Designing a nanobody against a DUF6314 domain-containing protein

The target is a DUF6314 domain-containing protein, and the sequence shown may be one domain of it. The binder is a nanobody, a single antibody domain that reaches its target mainly through three loops, CDR1, CDR2 and CDR3. Structures and outcomes alike are computed: every change in binding reported here is predicted, not measured, and whether any design really binds is unknown. Numbering runs sequentially along each chain.

Target sequence: MLGPSQAGSTTAGKWAVERQLHDRSAGTRGTFTGVVLFTPTGDDGIILREEGTMRWPTFTGPASREYLLRAADRPDALDVFFADGRPFHRMSFTPQANLDQHWCDPDTYRVAYTCEGPDAFSYTWDVSGPRKDLLLSSVLTRHG
Starting nanobody: EVQLVESGGGLVQAGGSLRLSCVASGITLSFLATAWYRQPPGNERDWVATILIVLPRYADSVKGRFTVSRDNAKNTLYLQMNSLEPEDTATYYCWDAVKDIWGQGTLVTVSS

Here is the predicted structure of the unmutated complex.
């Protein structure tokens, strides 16, 4: 099992994440700080796992999330899925294609990706729906 | 200024191999998306291979013959080209998709 996919999985970069959360319906703000790992799955996929600490005015505790990323029909994009396989959005990094809007029943997601520098990028998820009105702003910085 | 500089091109006989290098200067190659494209003489630029984060991808015409890789310590993207065919004759370009920056290209000529 010592092919390119195995080498990629053992050297996947670790990223620090700093996230601001603004719950506009409740009028509260929170933060998430932690790490993100990208792990190849060996069949045109990547597991994105984040782990860290969530902080709200009334709650502080550990949190984790996992997404599945798969090669898109364009060479410069990945399709993002929730861990249960439901489609989410397209992750694109070129200046012309770094914005997207998706319907993910019952909510609408507006996502934007921005390159901050050689070892940093940021994104926003603006989520609105019947019971949600959230803005998530994340900055990821490579550990190495 | 940020530059991508390709090297390693040249004249090679069919069935041969070449390794192309793309060295970034003035900036670190973007972790998220870097690629190789090629432009055959008189034709449009075609996609060859991309690394998306940790996932390598290839055009069908080069699968099994070409391997893309990155050496972060050397700030370099590589393309190993094996079993070259005359149809692989082209100017090969490195692309940092995040910054939308192209190199100047390196010519590969495959003779029969």

The site is a largely greasy face of the target. Strands supply Trp15, Phe38, Ile46, Ala71, Leu78 and Cys115, and nearby loops add Phe93, Thr94, Pro75 and Pro118. Charge is sparse: Asp44, Asp76 and Asp119 are acidic, and Arg142 is basic. In the starting model, the binder's CDR2 lays Leu52, Ile53, Val54 and Leu55 across the greasy strands, CDR1 brings Phe31 and Leu32 to Trp15 and Phe93, and CDR3 sets Trp95 beside Asp76 and Thr94. This nanobody is the first template, and each design below is compared with the template of the moment.

1. Is the effect of p.Ser30Asn (CDR1) with p.Leu55Asn (CDR2) on affinity positive, negative, or null?
Prediction: Strongly negative, so the template stays as it is. The binder's Leu55 lies against the target's Asp44, Ile46 and Ala71. Asn55 keeps only Ile46, though its side chain gains a hydrogen bond to the backbone of Gly45. Asn30 newly touches Cys115. A likely reason is that a polar side chain repays too little of the greasy contact leucine makes, but the two mutations are not separated.

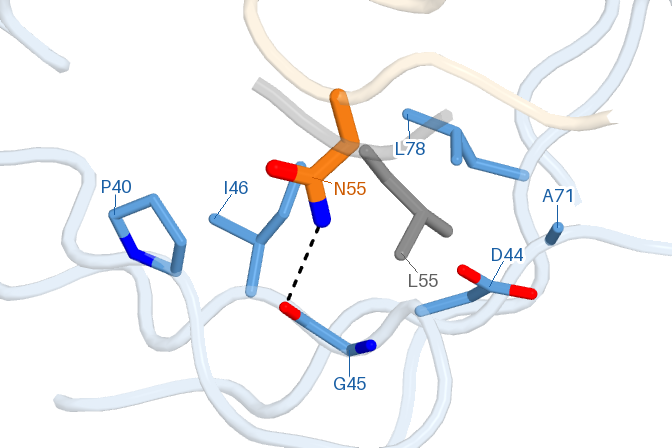
Close-up of p.Leu55Asn with target residues Asp44, Gly45, Ile46 and Ala71; the old side chain is gray, the new one orange and the target blue. Here and below, any dashes link polar atoms that lie close in one sampled model; only those that persist from model to model count as bonds in the text.

2. I'm tempted to drop p.Ser30Asn (CDR1) with p.Pro56Tyr (CDR2) from the panel. Would that mean missing a better binder?
Prediction: Yes, keep it; it is expected to bind better, and both mutations enter the template. Neither Ser30 nor Pro56 has a lasting contact with the target. Asn30 now meets Cys115, and Tyr56 rests on Gln6 and hydrogen-bonds to it. Phe31 loses Trp15 and Arg142 as the binder resettles. Tyrosine's mix of ring and hydroxyl may suit polar Gln6, though the pair shares the credit.

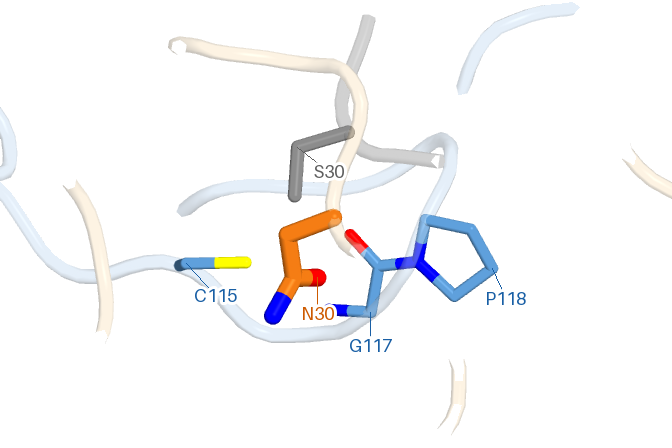
Close-up of p.Ser30Asn with target residues Cys115, Gly117 and Pro118.

3. Say whether p.Arg57Glu (CDR2) with p.Val98Asp (CDR3) raises binding.
Prediction: It doesn't; modelled binding falls sharply, and the template is kept. The binder's Arg57 forms a salt bridge with the target's Asp44 and also covers Ala71. Glu57 stays near Asp44 but now faces it with the same negative charge, and Ala71 is lost. Asp98 still touches Cys115, as Val98 does. Repulsion at Asp44 is a plausible cause, although the acid at 98 may contribute too.

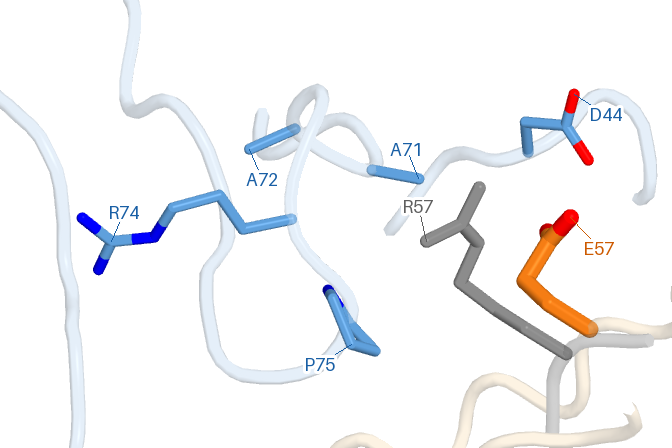
Close-up of p.Arg57Glu with target residues Asp44, Ala71 and Arg74.

4. Is the p.Tyr56Asp (CDR2), p.Trp95Phe and p.Asp100Glu (both CDR3) variant worth pursuing for binding?
Prediction: No, it is predicted to bind worse, and the template does not change. Asp56 trades Tyr56's contact with Gln6 for a hydrogen bond to Ser9. Phe95 loses the hold that Trp95 has on Asp76, while Glu100 sits more firmly on Pro95 than Asp100 does. Elsewhere, the backbone hydrogen bond from Ala97 to Thr94 disappears. Phenylalanine's smaller ring may fall short at 95, but three mutations are mixed here.

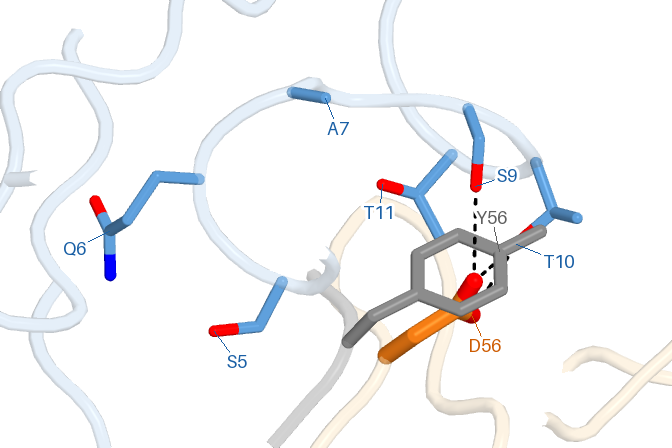
Close-up of p.Tyr56Asp with target residues Gln6 and Ser9.

5. I wonder if you could help me understand the effect of p.Asn30Ser (CDR1), p.Thr50Ser and p.Tyr56His (both CDR2) on how well the binder recognises the target.
Prediction: Recognition looks essentially the same, so the template is retained. Ser30 touches Cys115 just as Asn30 does. Ser50 replaces Thr50's contact with Pro75 by a side-chain hydrogen bond to that residue's backbone. His56 has only a faint contact with Gln6, without Tyr56's hydrogen bond. Arg57 also swaps its salt bridge with Asp44 for a hydrogen bond to the backbone of Ala72. Gains and losses may simply offset each other.

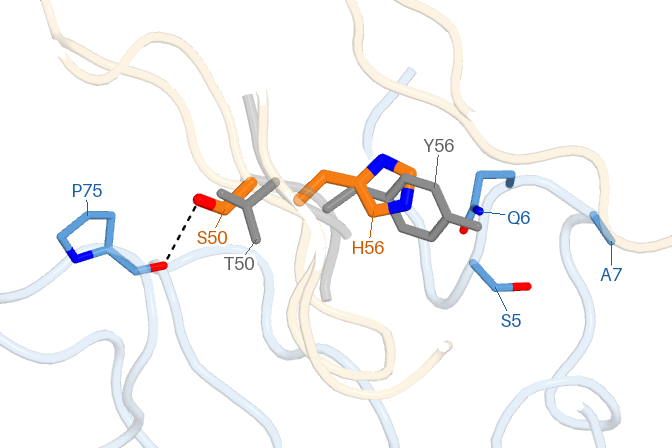
Close-up of p.Tyr56His and p.Thr50Ser with target residues Gln6 and Pro75.

6. Is the effect of p.Leu32Val (CDR1), p.Val54Asn and p.Leu55Tyr (both CDR2) on affinity positive, negative, or null?
Prediction: Negative, and the template stands. Leu32 touches Trp15, Phe93, Cys115 and Phe121, whereas Val32 keeps only Phe93. Asn54 gives up Pro40 and Ile46 for Leu2 and a hydrogen bond to Trp15. Tyr55 holds Ile46 and Ala71, adds Leu78, and bonds through its side chain to the backbone of Asp44. Valine's shorter reach at 32 is one likely cost, though the other two mutations may matter as well.

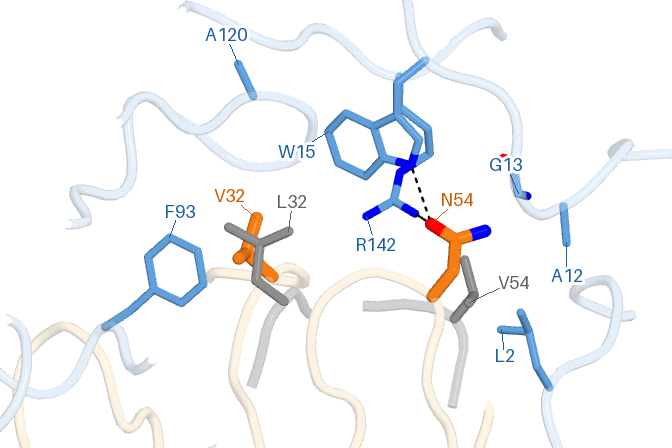
Close-up of p.Val54Asn and p.Leu32Val with target residues Leu2, Trp15 and Phe93.

7. I'm tempted to drop p.Thr34Gln (CDR1) with p.Ala97Gly (CDR3) from the panel. Would that mean missing a better binder?
Prediction: Yes, keep it; modelled binding improves, and both mutations join the template. Residue 34 has no lasting contact before or after. At 97, the backbone hydrogen bond to Thr94 survives the change to glycine. The binder also shifts, so Phe31 regains Trp15 and reaches Phe38, while Arg70 no longer sits near the like-charged Arg142. Easing that repulsion may help, but the contacts do not show which mutation is responsible.

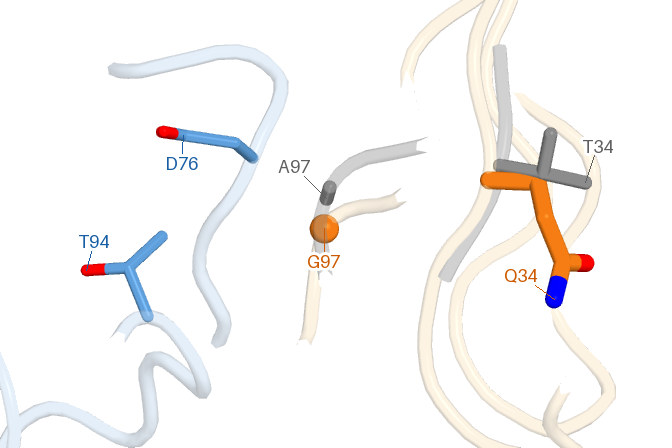
Close-up of p.Ala97Gly and p.Thr34Gln with target residues Asp76 and Thr94.

8. Say whether p.Asn30Lys with p.Phe31Trp (both CDR1) raises binding.
Prediction: It doesn't; it is predicted to lower it severely, and the template holds. Lys30 keeps Cys115 and adds Gly117 and Pro118. Phe31 touches Trp15, Phe38, Pro118 and Phe121 and shares a backbone hydrogen bond with Gly117; Trp31 has Ala12 and Arg142 instead. A long, charged lysine may suit this spot less well than a small polar residue, but the pair cannot be split from this result.

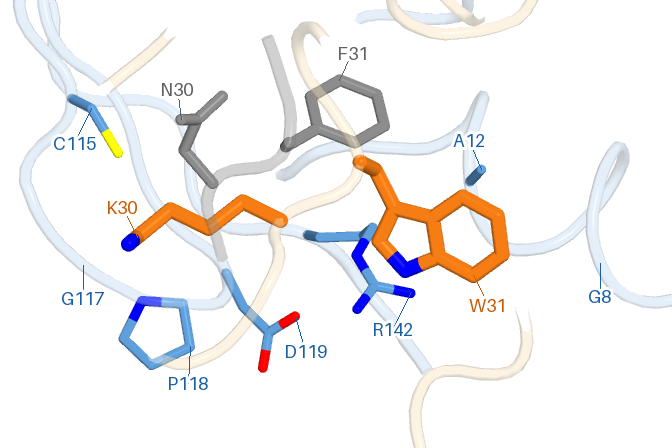
Close-up of p.Phe31Trp and p.Asn30Lys with target residues Ala12, Cys115, Gly117, Pro118 and Arg142.

9. Is the p.Phe31Trp (CDR1), p.Arg57Lys (CDR2) and p.Lys99Ala (CDR3) variant worth pursuing for binding?
Prediction: Yes, it is expected to bind better, and all three mutations pass into the template. Trp31 now lies against Thr11, Ala12, Trp15 and Arg142 and hydrogen-bonds to Asp119, in place of Phe31's contacts with Phe38, Pro118, Phe121 and Gly117. Lys57 covers Asp44 and Ala71, while Ala99 gives up Lys99's salt bridge with Glu116. Tryptophan's larger ring, able to hydrogen-bond, may outweigh that loss, though no single mutation is isolated.

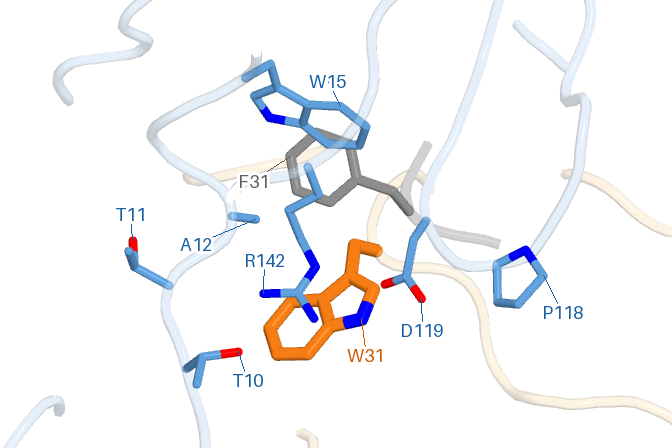
Close-up of p.Phe31Trp with target residues Thr11, Ala12, Trp15, Asp119 and Arg142.

10. I wonder if you could help me understand the effect of p.Thr28Val (CDR1) with p.Leu55Pro (CDR2) on how well the binder recognises the target.
Prediction: Recognition suffers badly, and the template carries on unaltered. In the template, Thr28 touches Pro118, and Leu55 covers Asp44, Ile46 and Ala71. The variant cannot be placed on the target with any confidence, so its new contacts cannot be read. Proline is rigid and shorter than leucine, which may disturb CDR2, but p.Thr28Val is not ruled out as a contributor.

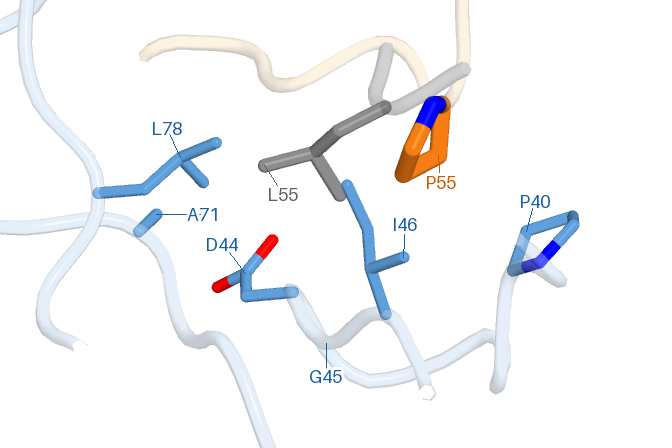
Close-up of p.Leu55Pro, laid onto the earlier design's pose, with target residues Asp44, Ile46 and Ala71.

11. Is the effect of p.Leu32Val (CDR1), p.Leu52Phe (CDR2) and p.Trp95Phe (CDR3) on affinity positive, negative, or null?
Prediction: Strongly negative, leaving the template in place. Val32 again keeps Phe93 but loses Trp15, Cys115 and Phe121. Phe52 holds everything Leu52 touches, namely Asp76, Ala77 and Leu78, and adds Phe93. Phe95 loses Trp95's contact with Asp76. The smaller side chains at 32 and 95 probably leave gaps that the extra contact at 52 does not repay.

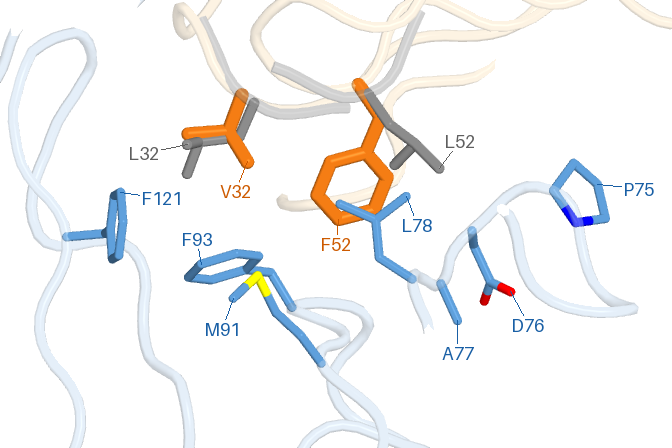
Close-up of p.Leu52Phe and p.Leu32Val with target residues Asp76, Ala77, Leu78, Phe93 and Phe121.

12. I'm tempted to drop p.Thr28Leu (CDR1), p.Ile53Lys and p.Val54Met (both CDR2) from the panel. Would that mean missing a better binder?
Prediction: No, drop it; binding is predicted to decline steeply, and the template remains. Thr28 touches Pro118, Ile53 touches Phe38, and Val54 sits among Ala12, Phe38, Pro40 and Ile46. With all three replaced, the model offers no reliable placement, so the new contacts are unknown. Lysine's charge is a poor match for greasy Phe38, which may be part of the problem.

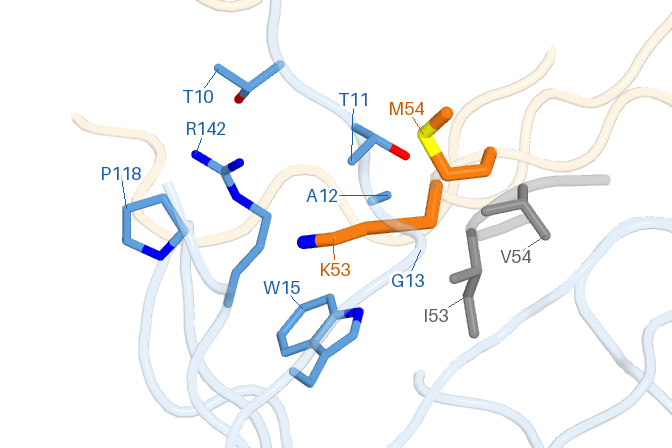
Close-up of p.Val54Met and p.Ile53Lys, laid onto the earlier design's pose, with target residues Ala12, Gly13 and Trp15.

13. Say whether p.Trp31Phe (CDR1), p.Tyr56Pro and p.Lys57Arg (both CDR2) raises binding.
Prediction: It doesn't; it is expected to lower it greatly, and the template is unchanged. Phe31 keeps Trp15 and gains Phe38 but loses Thr11, Ala12, Arg142 and the hydrogen bond to Asp119. Pro56 drops Tyr56's already faint contact with Gln6, and Arg57 keeps Ala71 but not Asp44. Phenylalanine cannot replace tryptophan's side-chain hydrogen bond, a plausible part of the loss.

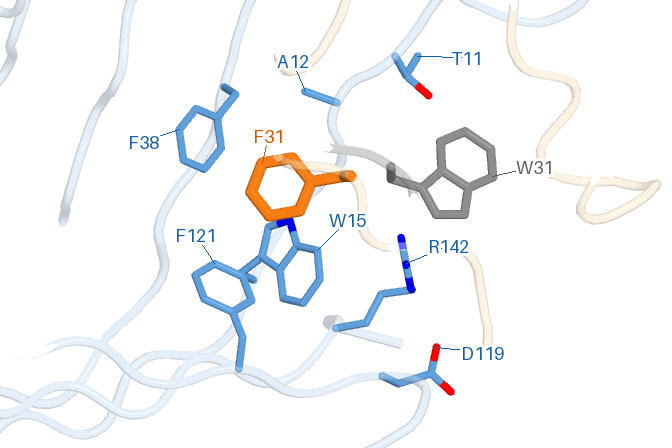
Close-up of p.Trp31Phe with target residues Thr11, Ala12, Trp15, Phe38, Asp119 and Arg142.

14. Is the p.Leu52Ile (CDR2) with p.Asp100Ser (CDR3) variant worth pursuing for binding?
Prediction: No, it is predicted to bind worse, so the template persists. Ile52 touches the same Asp76, Ala77 and Leu78 as Leu52. Ser100 has only a weak contact with Thr94 and Pro95, where Asp100 rests firmly on Thr94, and Trp31 loses Trp15. Serine's smaller size may explain the looser fit at 100, but the contacts do not settle how much each mutation costs.

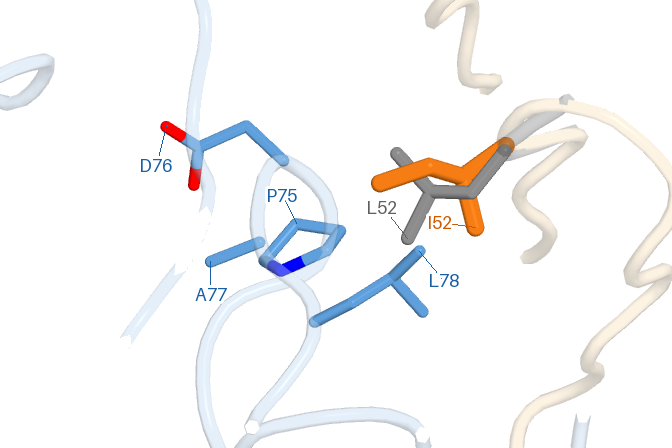
Close-up of p.Leu52Ile with target residues Pro75, Asp76, Ala77 and Leu78.

15. I wonder if you could help me understand the effect of p.Leu52Ile, p.Ile53Val (both CDR2) and p.Val98Ile (CDR3) on how well the binder recognises the target.
Prediction: Recognition suffers heavily, and the template survives. Yet Ile52 keeps all of Leu52's contacts, Val53 adds Ile46 and Leu78 to Phe38, and Ile98 adds Phe93 to Cys115. The one recorded loss is Trp31's hydrogen bond to Asp119. These contacts do not adequately explain so large a drop.

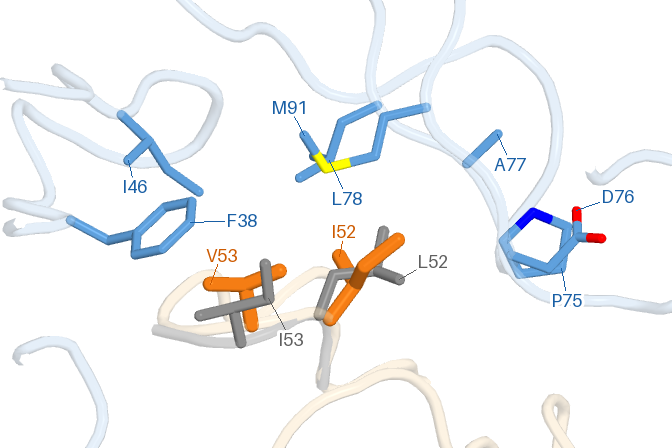
Close-up of p.Leu52Ile and p.Ile53Val with target residues Phe38, Ile46, Asp76, Ala77 and Leu78.

16. Is the effect of p.Leu52Met (CDR2) with p.Gly97Lys (CDR3) on affinity positive, negative, or null?
Prediction: Strongly negative, and the template is left as it was. Met52 retains Leu52's contacts and adds Pro75 and Phe93. Lys97 lies against Asp76 and bonds through its side chain to the backbone of Pro75, but the backbone hydrogen bond that Gly97 makes to Thr94 is gone. Trp31 also loses its bond to Asp119. A bulky lysine in glycine's place may force this rearrangement, though Met52 changes alongside it.

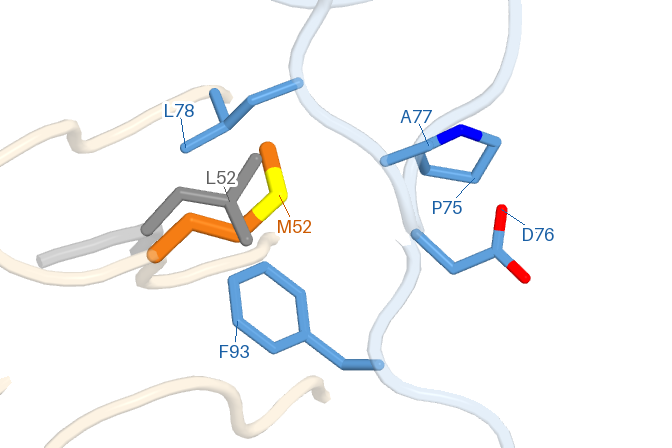
Close-up of p.Leu52Met with target residues Pro75, Asp76, Ala77, Leu78 and Phe93.

The overall best is therefore the design from question 9. It carries p.Ser30Asn, p.Phe31Trp, p.Thr34Gln, p.Pro56Tyr, p.Arg57Lys, p.Ala97Gly and p.Lys99Ala, and it is predicted to bind far better than the starting nanobody, with a confidently modelled interface.

Final nanobody: EVQLVESGGGLVQAGGSLRLSCVASGITLNWLAQAWYRQPPGNERDWVATILIVLYKYADSVKGRFTVSRDNAKNTLYLQMNSLEPEDTATYYCWDGVADIWGQGTLVTVSS

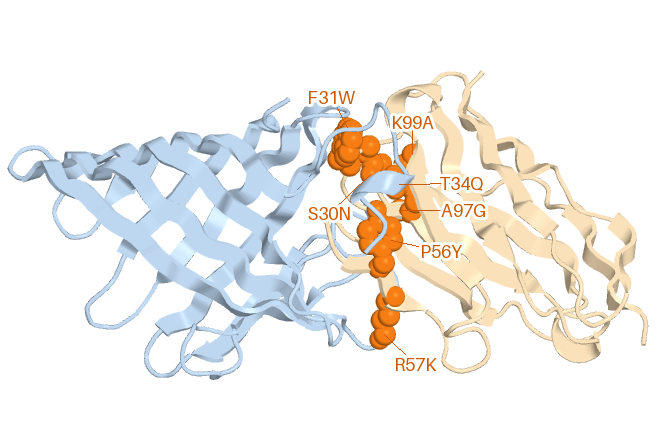
The whole final complex, target pale blue and binder pale orange, with the side chains that differ from the start as orange spheres.

What does this target want from a binder? The predictions favor a greasy CDR2 ridge: Leu52 on Asp76, Ala77 and Leu78, Ile53 on Phe38, Val54 near Ala12, Pro40 and Ile46, and Leu55 over Ile46 and Ala71. Every design that alters one of these four positions ranks lower, even when contacts are kept or added, but always with other mutations present. Polar residues, lysine and proline there are best avoided.

In CDR1, the predictions favor leucine at 32, since valine twice loses contacts in weaker designs. Tryptophan at 31 appears in the best design, touching Trp15 and Arg142 and bonding to Asp119, but it also appears in a poor one beside Lys30. At 30, small polar serine and asparagine both look acceptable, while lysine is doubtful.

Beside Asp44, position 57 favors a positive side chain; glutamate is the one to avoid. Position 56 is more forgiving, with tyrosine and histidine in designs that rank alike. In CDR3, tryptophan at 95 looks worth keeping, because phenylalanine loses Asp76 both times it is tried. Glycine at 97 preserves the backbone bond to Thr94, and a small greasy residue at 98 suits Cys115. Since mutations nearly always arrive together, these remain leanings to test one at a time.